# Shaping a nanobody against PemK

A phenylalanine near the N terminus of the target, the growth inhibitor PemK from Coriobacteriia, offers its aromatic ring to the nanobody described here. Acidic side chains lie to one side of the site, and arginines to another.

Target sequence: MSFLEQGDIIEIDFNPSVGHEPAKRRPAIVITGYGFNSRSSLVGVAPVQTTDSNYPMHVPVDGDNLHGFACVEMARSIDVEQRGYRLVGQLDDKALGRIMSLVRSMYSLR

Starting nanobody: QVQLVESGGGLVQAGGSLRLSCAASGSDSSILAVGWYRQAPGKQRELVAAIRATGRTIYADSVKGRFTLSRDNAKNTVYLQMNSLKPEDTAVYYCNVNDDGQYWGQGTQVTVSS

Predicted starting complex, target first:
């Protein structure tokens, strides 16, 4: 269980990975809320990459220590108790809102 | 390797106050987010409060308005000010950080007598 909040920017090592899964140590945006995160060892994240692939599901994210694109289609749950992480910042509400809009769309009942 | 030392626990009457400290050493270079947890006998460990490097805080509903977190970056130390203590606050209090792994202190006992 953790005190991570939605919109937190964490550094985490995504290895091992397969195919188009996220790999290497890189930033990720926490997309699950505090209520879930505080009751679970799992946290949902969207990884950040530096390459602009021009995909509609990639959201530009910028900050003092963050440059890149949140890849919402690569969202996954990770065990933050086993993998370890480093909290490095918090995404602004506008960027988080765009990410969460895409998350909701990706999991729409339609 | 991060090492955490809690202090400031003790026996206090209901309505009293205590101030817990969590001193961190051995981290790469910077103060990280620190969480305070507590565990009472026969209960599961629960998050009490957490403070980020920016000073942003989170509190469990059971302690809001009574407990206050603060941090001294120069000393790499986080403080938990506990006011209006209740017997229900009796527990071992642990501090925790995540810095490429979980690190816990040994805990400090807080006992609130009625």
């Amino acid at each position: 269980m953790s005190f991570l909040e939605q919109g937190d920017i964490i550094e985490i090592d995504f290895n091992p990975s397969v195919g188009h899964e996220p790999a290497k140590r890189r930033p990720a945006i926490v997309i699950t809320g505090y209520g879930f995160n505080s009751r679970s060892s799992l946290v949902g994240v969207a990884p950040v990459q530096t390459t602009d692939s021009n995909y509609p599901m990639h959201v530009p994210v910028d900050g003092d220590n963050l440059h890149g694109f949140a890849c919402v289609e690569m969202a996954r749950s990770i065990d933050v108790e086993q993998r370890g992480y480093r909290l490095v910042g918090q995404l602004d509400d506008k960027a988080l809102g765009r990410i969460m809009s895409l998350v909701r769309s990706m999991y729409s009942l339609r | 390797q991060v090492q955490l030392v809690e202090s400031g626990g003790g026996l206090v009457q209901a309505g009293g106050s205590l101030r817990l400290s969590c001193a961190a050493s051995g981290s790469d270079s910077s103060i990280l987010a620190v969480g305070w947890y507590r565990q009472a006998p026969g209960k599961q460990r629960e998050l009490v409060a957490a403070i980020r490097a920016t000073g942003r805080t989170i509190y469990a509903d059971s302690v809001k308005g009574r407990f206050t977190l603060s941090r001294d970056n120069a000393k790499n130390t986080v403080y938990l000010q506990m006011n209006s203590l209740k017997p229900e606050d009796t527990a071992v209090y642990y501090c925790n950080v995540n810095d490429d792994g979980q690190y816990w202190g040994q805990g400090t006992q807080v006992t609130v007598s009625s």

The structures and binding effects below are computed, so they are plausible estimates at best, and none is a measurement. Numbering is sequential along each chain and follows no antibody scheme.

At the start, that phenylalanine, target F3, sits among binder A33, L47, A50 and I58. The binder's CDR2 arginines face the acidic patch of target E5 and D8, while its CDR3 aspartates face target R25 and R86. Each mutant is built on the incumbent, the best design so far, and compared with it.

## 1. V34T/N98D

Predicted binding is reduced by V34T/N98D. In the incumbent, binder V34 in CDR1 only grazes target F3, while N98 in CDR3 rests against target Y85 and hydrogen-bonds to it. The mutant cannot be placed reliably, and the effects of the two substitutions cannot be separated here.

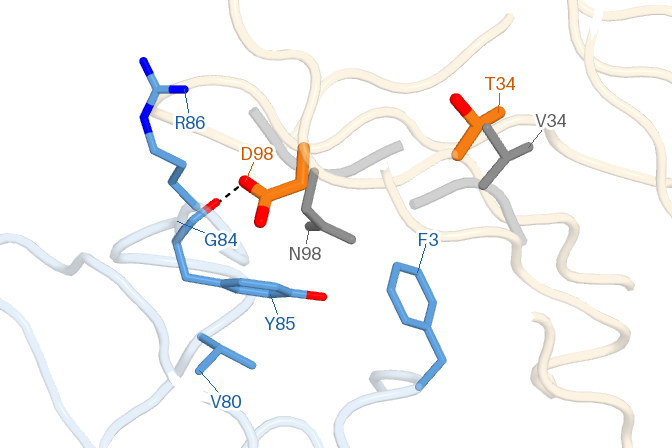
V34T/N98D near target F3, Y85 and R86, with old side chains gray, new ones orange and target residues blue. These views use one predicted model apiece and draw its polar contacts as dashes; some don't hold up in repeat predictions, and the text doesn't count them.

## 2. Q102E

Q102E is expected to hurt. Binder Q102, in CDR3, lies just within reach of target E81. A glutamate might repel that acid, although the mutant has no dependable pose to confirm this.

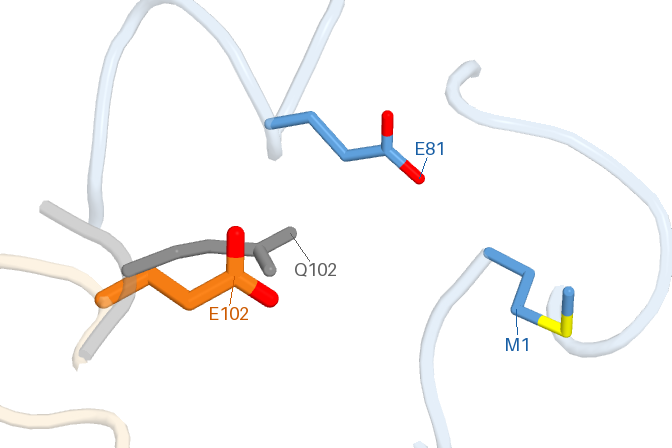
Q102E laid onto the earlier pose, with target M1 and E81.

## 3. D100G

D100G lowers predicted affinity. Binder D100, in CDR3, forms salt bridges with target R25 and R86 and a main-chain hydrogen bond with target Y85. Glycine cannot make those bridges, which may matter in this version of the loop, but the mutant's binding mode is uncertain.

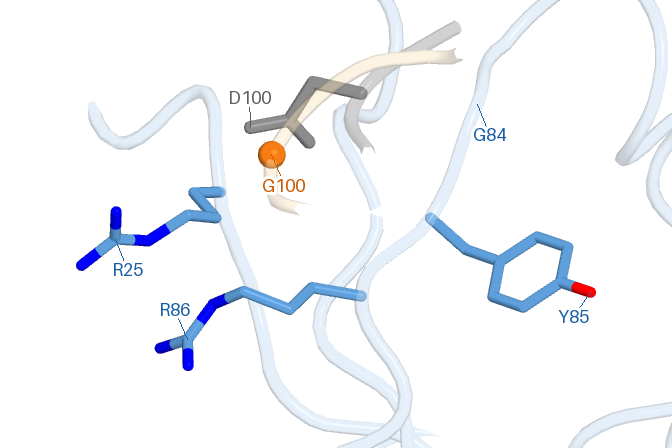
D100G beside target R25, Y85 and R86.

## 4. N98D

N98D alone is a predicted loss. Aspartate keeps the size of binder N98 but adds charge and lacks the amide's hydrogen-bond donor, so it may suit target Y85 less well. No clear pose emerges to test that inference.

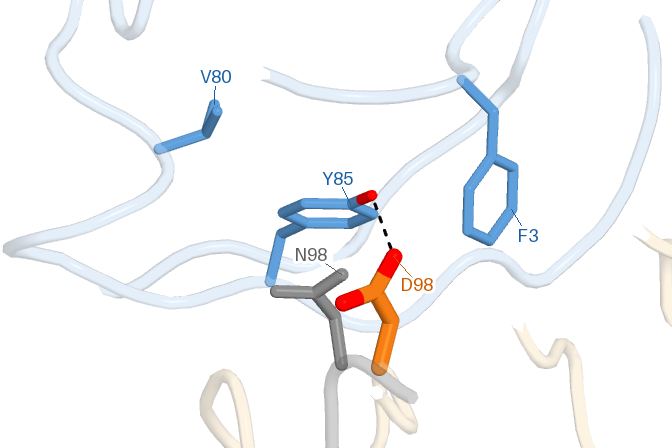
N98D with target F3, V80 and Y85.

## 5. R56S/N98W

R56S/N98W is predicted to be damaging. Serine removes the charge that pairs binder R56 with target E5, and tryptophan puts a bulky ring where a small amide meets target Y85. Either could explain why the mutant finds no convincing fit.

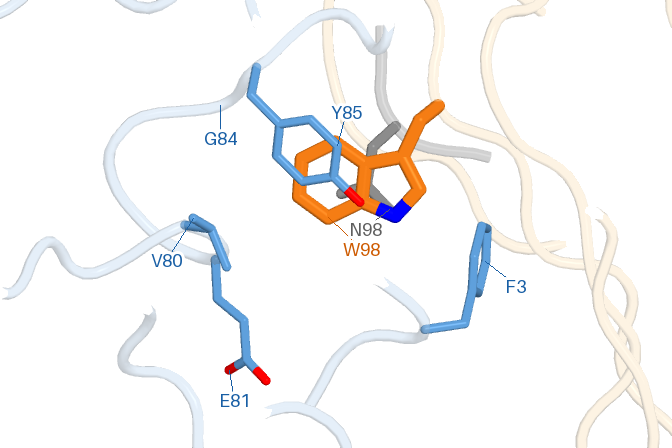
N98W laid onto the earlier pose, near target F3, E81 and Y85.

## 6. N98W/D99G

With N98W/D99G, predicted affinity is lower. The binder trades its amide beside target Y85 for a large ring and gives up the salt bridge from D99 to target R86. Its placement is unresolved, and neither substitution can be blamed alone.

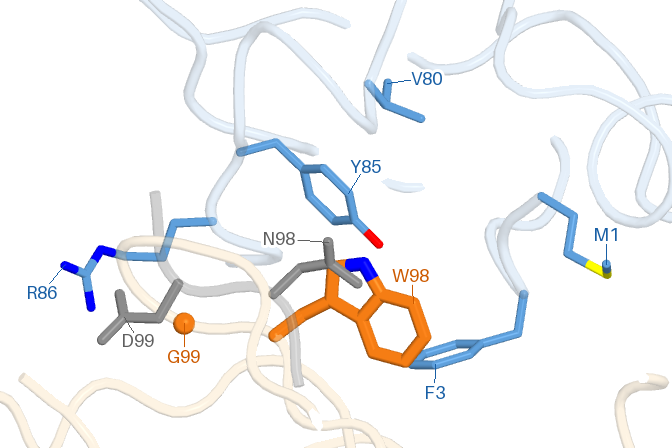
N98W/D99G laid onto the earlier pose, with target F3, Y85 and R86.

## 7. R52T/N98L

R52T/N98L reduces predicted binding, so the starting design remains the incumbent. Binder R52 forms salt bridges with target E5 and D8 and leans on target L87. Threonine has neither its reach nor its charge, and leucine at binder position 98 offers no side-chain hydrogen bond to target Y85. Both are plausible costs, though the mutant's contacts are unknown.

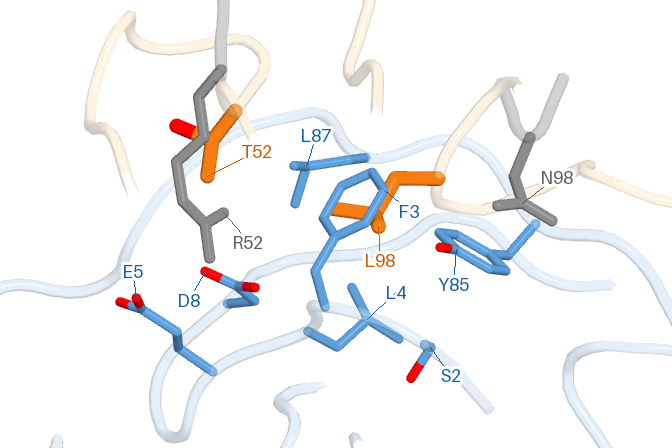
R52T/N98L laid onto the earlier pose, with target E5, D8, Y85 and L87.

## 8. D99G/D100G

D99G/D100G brings a large predicted gain and becomes the incumbent. The CDR3 salt bridges to target R25 and R86 disappear. Binder G99 only brushes target F3 and Y85, while G100 keeps the main-chain hydrogen bond to target Y85.

The pose also shifts. Binder L47 moves from target Y34 to M1 and S2, binder R56 gains close contact with target E5 as I58 loses it, and binder N98 no longer rests on target Y85.

Two adjacent glycines may let the loop adopt a shape that seats the whole nanobody better. Since D100G alone is a predicted loss and D99G is never tried alone, the credit goes to the pair.

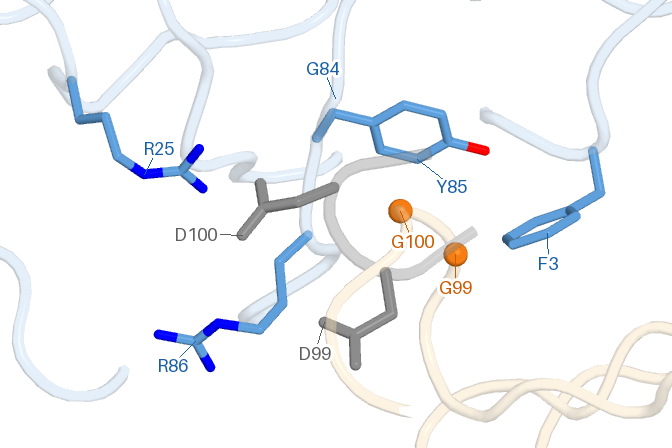
D99G/D100G with target F3, R25, Y85 and R86.

## 9. R52H/Q102D

R52H/Q102D is expected to hurt binding. In the incumbent, binder R52 bridges to target E5 and D8 and hydrogen-bonds to the backbone of target F3. Histidine lies against target F3 and E5 and hydrogen-bonds to D8, but makes neither salt bridge. Binder T54 gains a hydrogen bond to target E5, while R56 loses its close fit there.

Binder position 102 has no stable target contact before or after. The lost charge pairs are therefore the likelier cause, though this mutant does not isolate them.

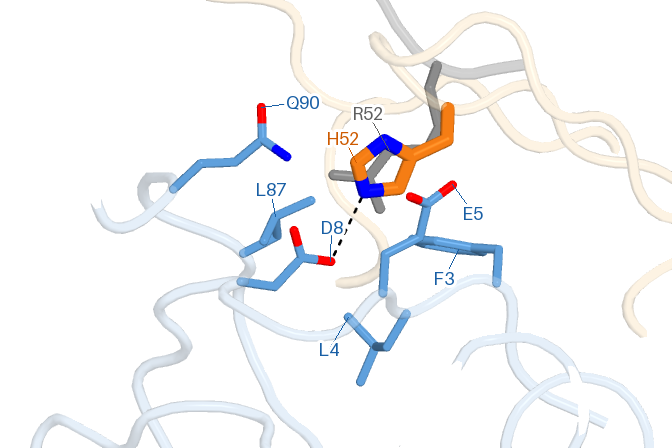
R52H among target F3, E5 and D8.

## 10. R52Y/R56N

Predicted affinity is much lower with R52Y/R56N. Both binder arginines pair with target E5 in the incumbent, and R52 also pairs with target D8. Neutral replacements probably leave this acidic patch without a partner, and no trustworthy complex is predicted.

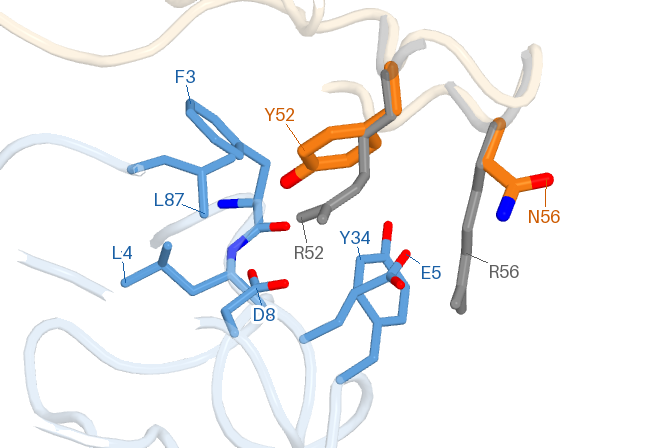
R52Y/R56N laid onto the earlier pose, with target F3, E5, D8 and Y34.

## 11. R56G

R56G is predicted to be severely damaging. Binder R56, in CDR2, lies along target E5 and Y34 and forms a salt bridge with E5. Glycine offers neither charge nor side-chain surface and may loosen the loop, and the mutant has no settled pose. This single substitution suggests that the arginine matters in its own right.

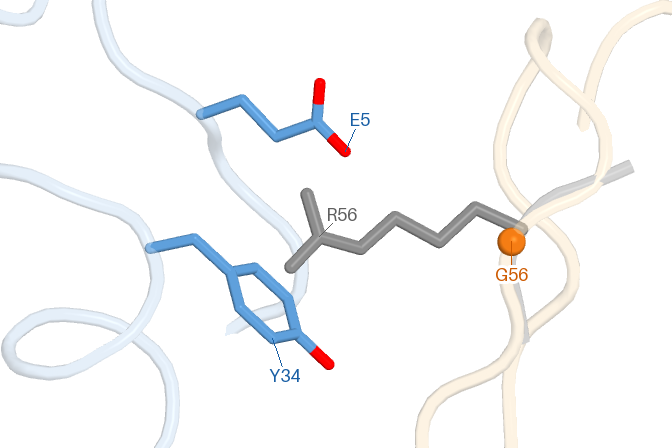
R56G laid onto the earlier pose, beside target E5 and Y34.

## 12. I58N

Predicted binding is improved by I58N, which joins the two glycines in the incumbent. Binder I58, in CDR2, contacts target M1, F3 and Y34, whereas asparagine keeps only Y34.

The nanobody shifts, so that its framework Y37 meets target F3 and hydrogen-bonds to the backbone of target M1, and its L47 reaches target S38. Binder L47, R56 and A60 lose packing against target S2, E5 and M1, respectively. The benefit may come from this reseating, since the polar asparagine itself touches less of the target.

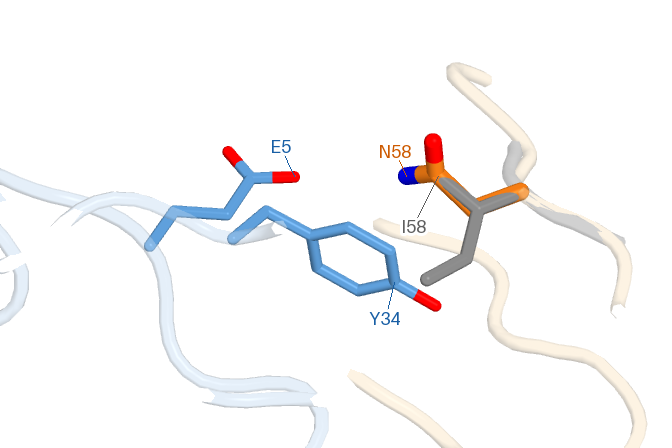
I58N with target E5 and Y34, the old binder laid onto the new pose.

## 13. A33S/R52Y

A33S/R52Y gives a large predicted loss. Binder A33, in CDR1, sits against target F3, while the more polar serine only skims target F3 and L87. Tyrosine at binder position 52 keeps the hydrogen bond to the target F3 backbone and lies against F3 and E5, but loses the salt bridges to E5 and D8.

In CDR3, binder N98, G101 and Q102 also lose hydrogen bonds to the backbone of target L87, Y85 and Q82. The missing charge is a likely cause, but serine may contribute.

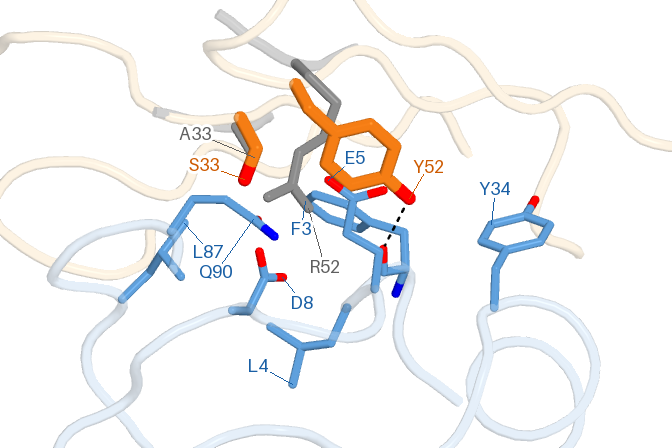
A33S/R52Y with target F3, E5, D8 and L87.

## 14. D28G

D28G lowers predicted affinity. Neither aspartate nor glycine at this CDR1 position holds a lasting contact with the target. Even so, binder G101 loses its backbone bond to target Y85, and binder Q102 lets go of target Q82 and R83. The local contacts do not explain this distant effect.

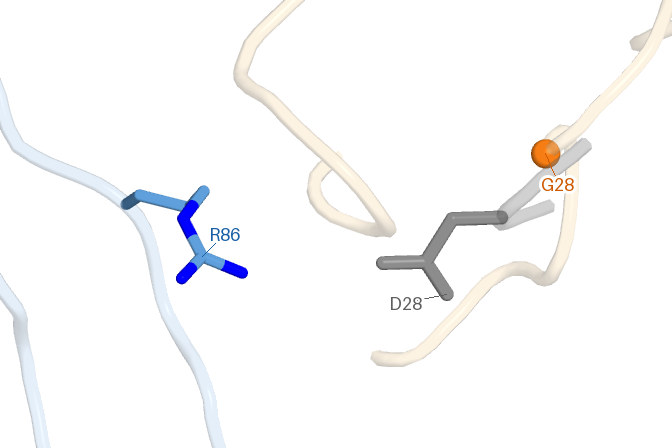
D28G with target R86.

## 15. G99L/G100K

G99L/G100K is expected to hurt greatly. The binder's glycines make only glancing contact, whereas leucine reaches target S2, E81 and Y85, and lysine meets target G84. Binder N58 also gains a hydrogen bond to target E5.

However, binder Y37 and N96 come off target F3, and binder N98 loses its backbone bond to target L87. The larger side chains seem to make new contacts at the expense of more valuable ones.

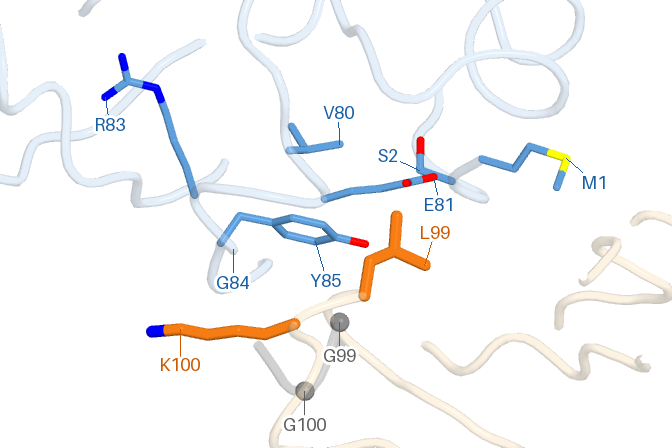
G99L/G100K near target S2, E81, G84 and Y85, the old binder laid onto the new pose.

## 16. R52I

Predicted binding is sharply reduced by R52I. Isoleucine's nonpolar side chain cannot reproduce the salt bridges from binder R52 to target E5 and D8, or its hydrogen bond to the target F3 backbone. No reliable pose remains. As with the other replacements here, the result fits a need for a long, positively charged side chain.

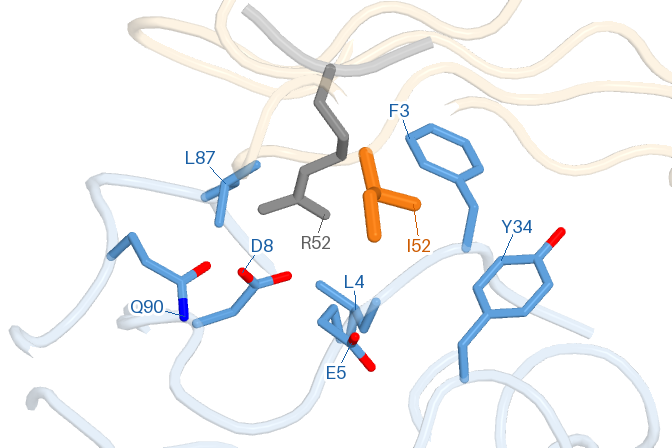
R52I among target F3, E5, D8 and L87.

## The final design

The best design overall is I58N/D99G/D100G. Its predicted binding is far better than that of the start, and its interface is modelled with confidence.

Final sequence: QVQLVESGGGLVQAGGSLRLSCAASGSDSSILAVGWYRQAPGKQRELVAAIRATGRTNYADSVKGRFTLSRDNAKNTVYLQMNSLKPEDTAVYYCNVNGGGQYWGQGTQVTVSS

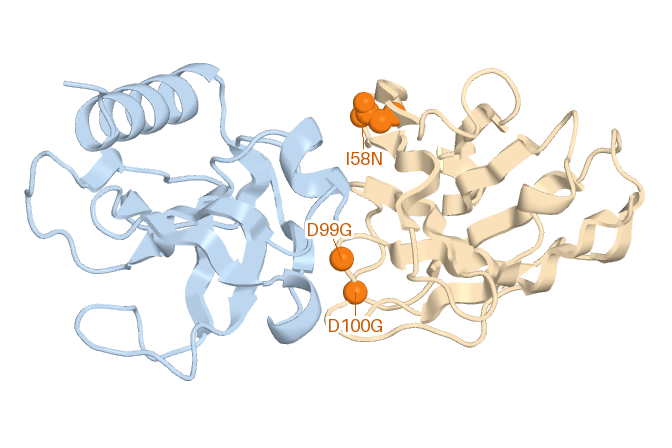
The whole final complex, with the target pale blue, the binder pale orange and the I58N/D99G/D100G substitutions as orange spheres.

## What this target wants

The predictions favor a binder that surrounds target F3, here with small A33 and A50 together with Y37, L47 and N96. Next to that pocket, they favor arginine at binder positions 52 and 56, facing the acidic patch of target E5 and D8. Every mutant that replaces either arginine is a predicted loss. At binder position 58, asparagine against target Y34 is preferred to isoleucine.

In CDR3, the predictions favor bonds to the target's backbone over the starting salt bridges. Binder N98, G101 and Q102 hydrogen-bond to target L87, Y85 and Q82, with glycine at both 99 and 100 apparently allowing the fit.

The predictions argue against bulky side chains in place of that glycine pair and, at least in the starting loop, against acids at binder positions 98 and 102. They also favor keeping binder D28 over glycine, although it makes no stable contact with the target.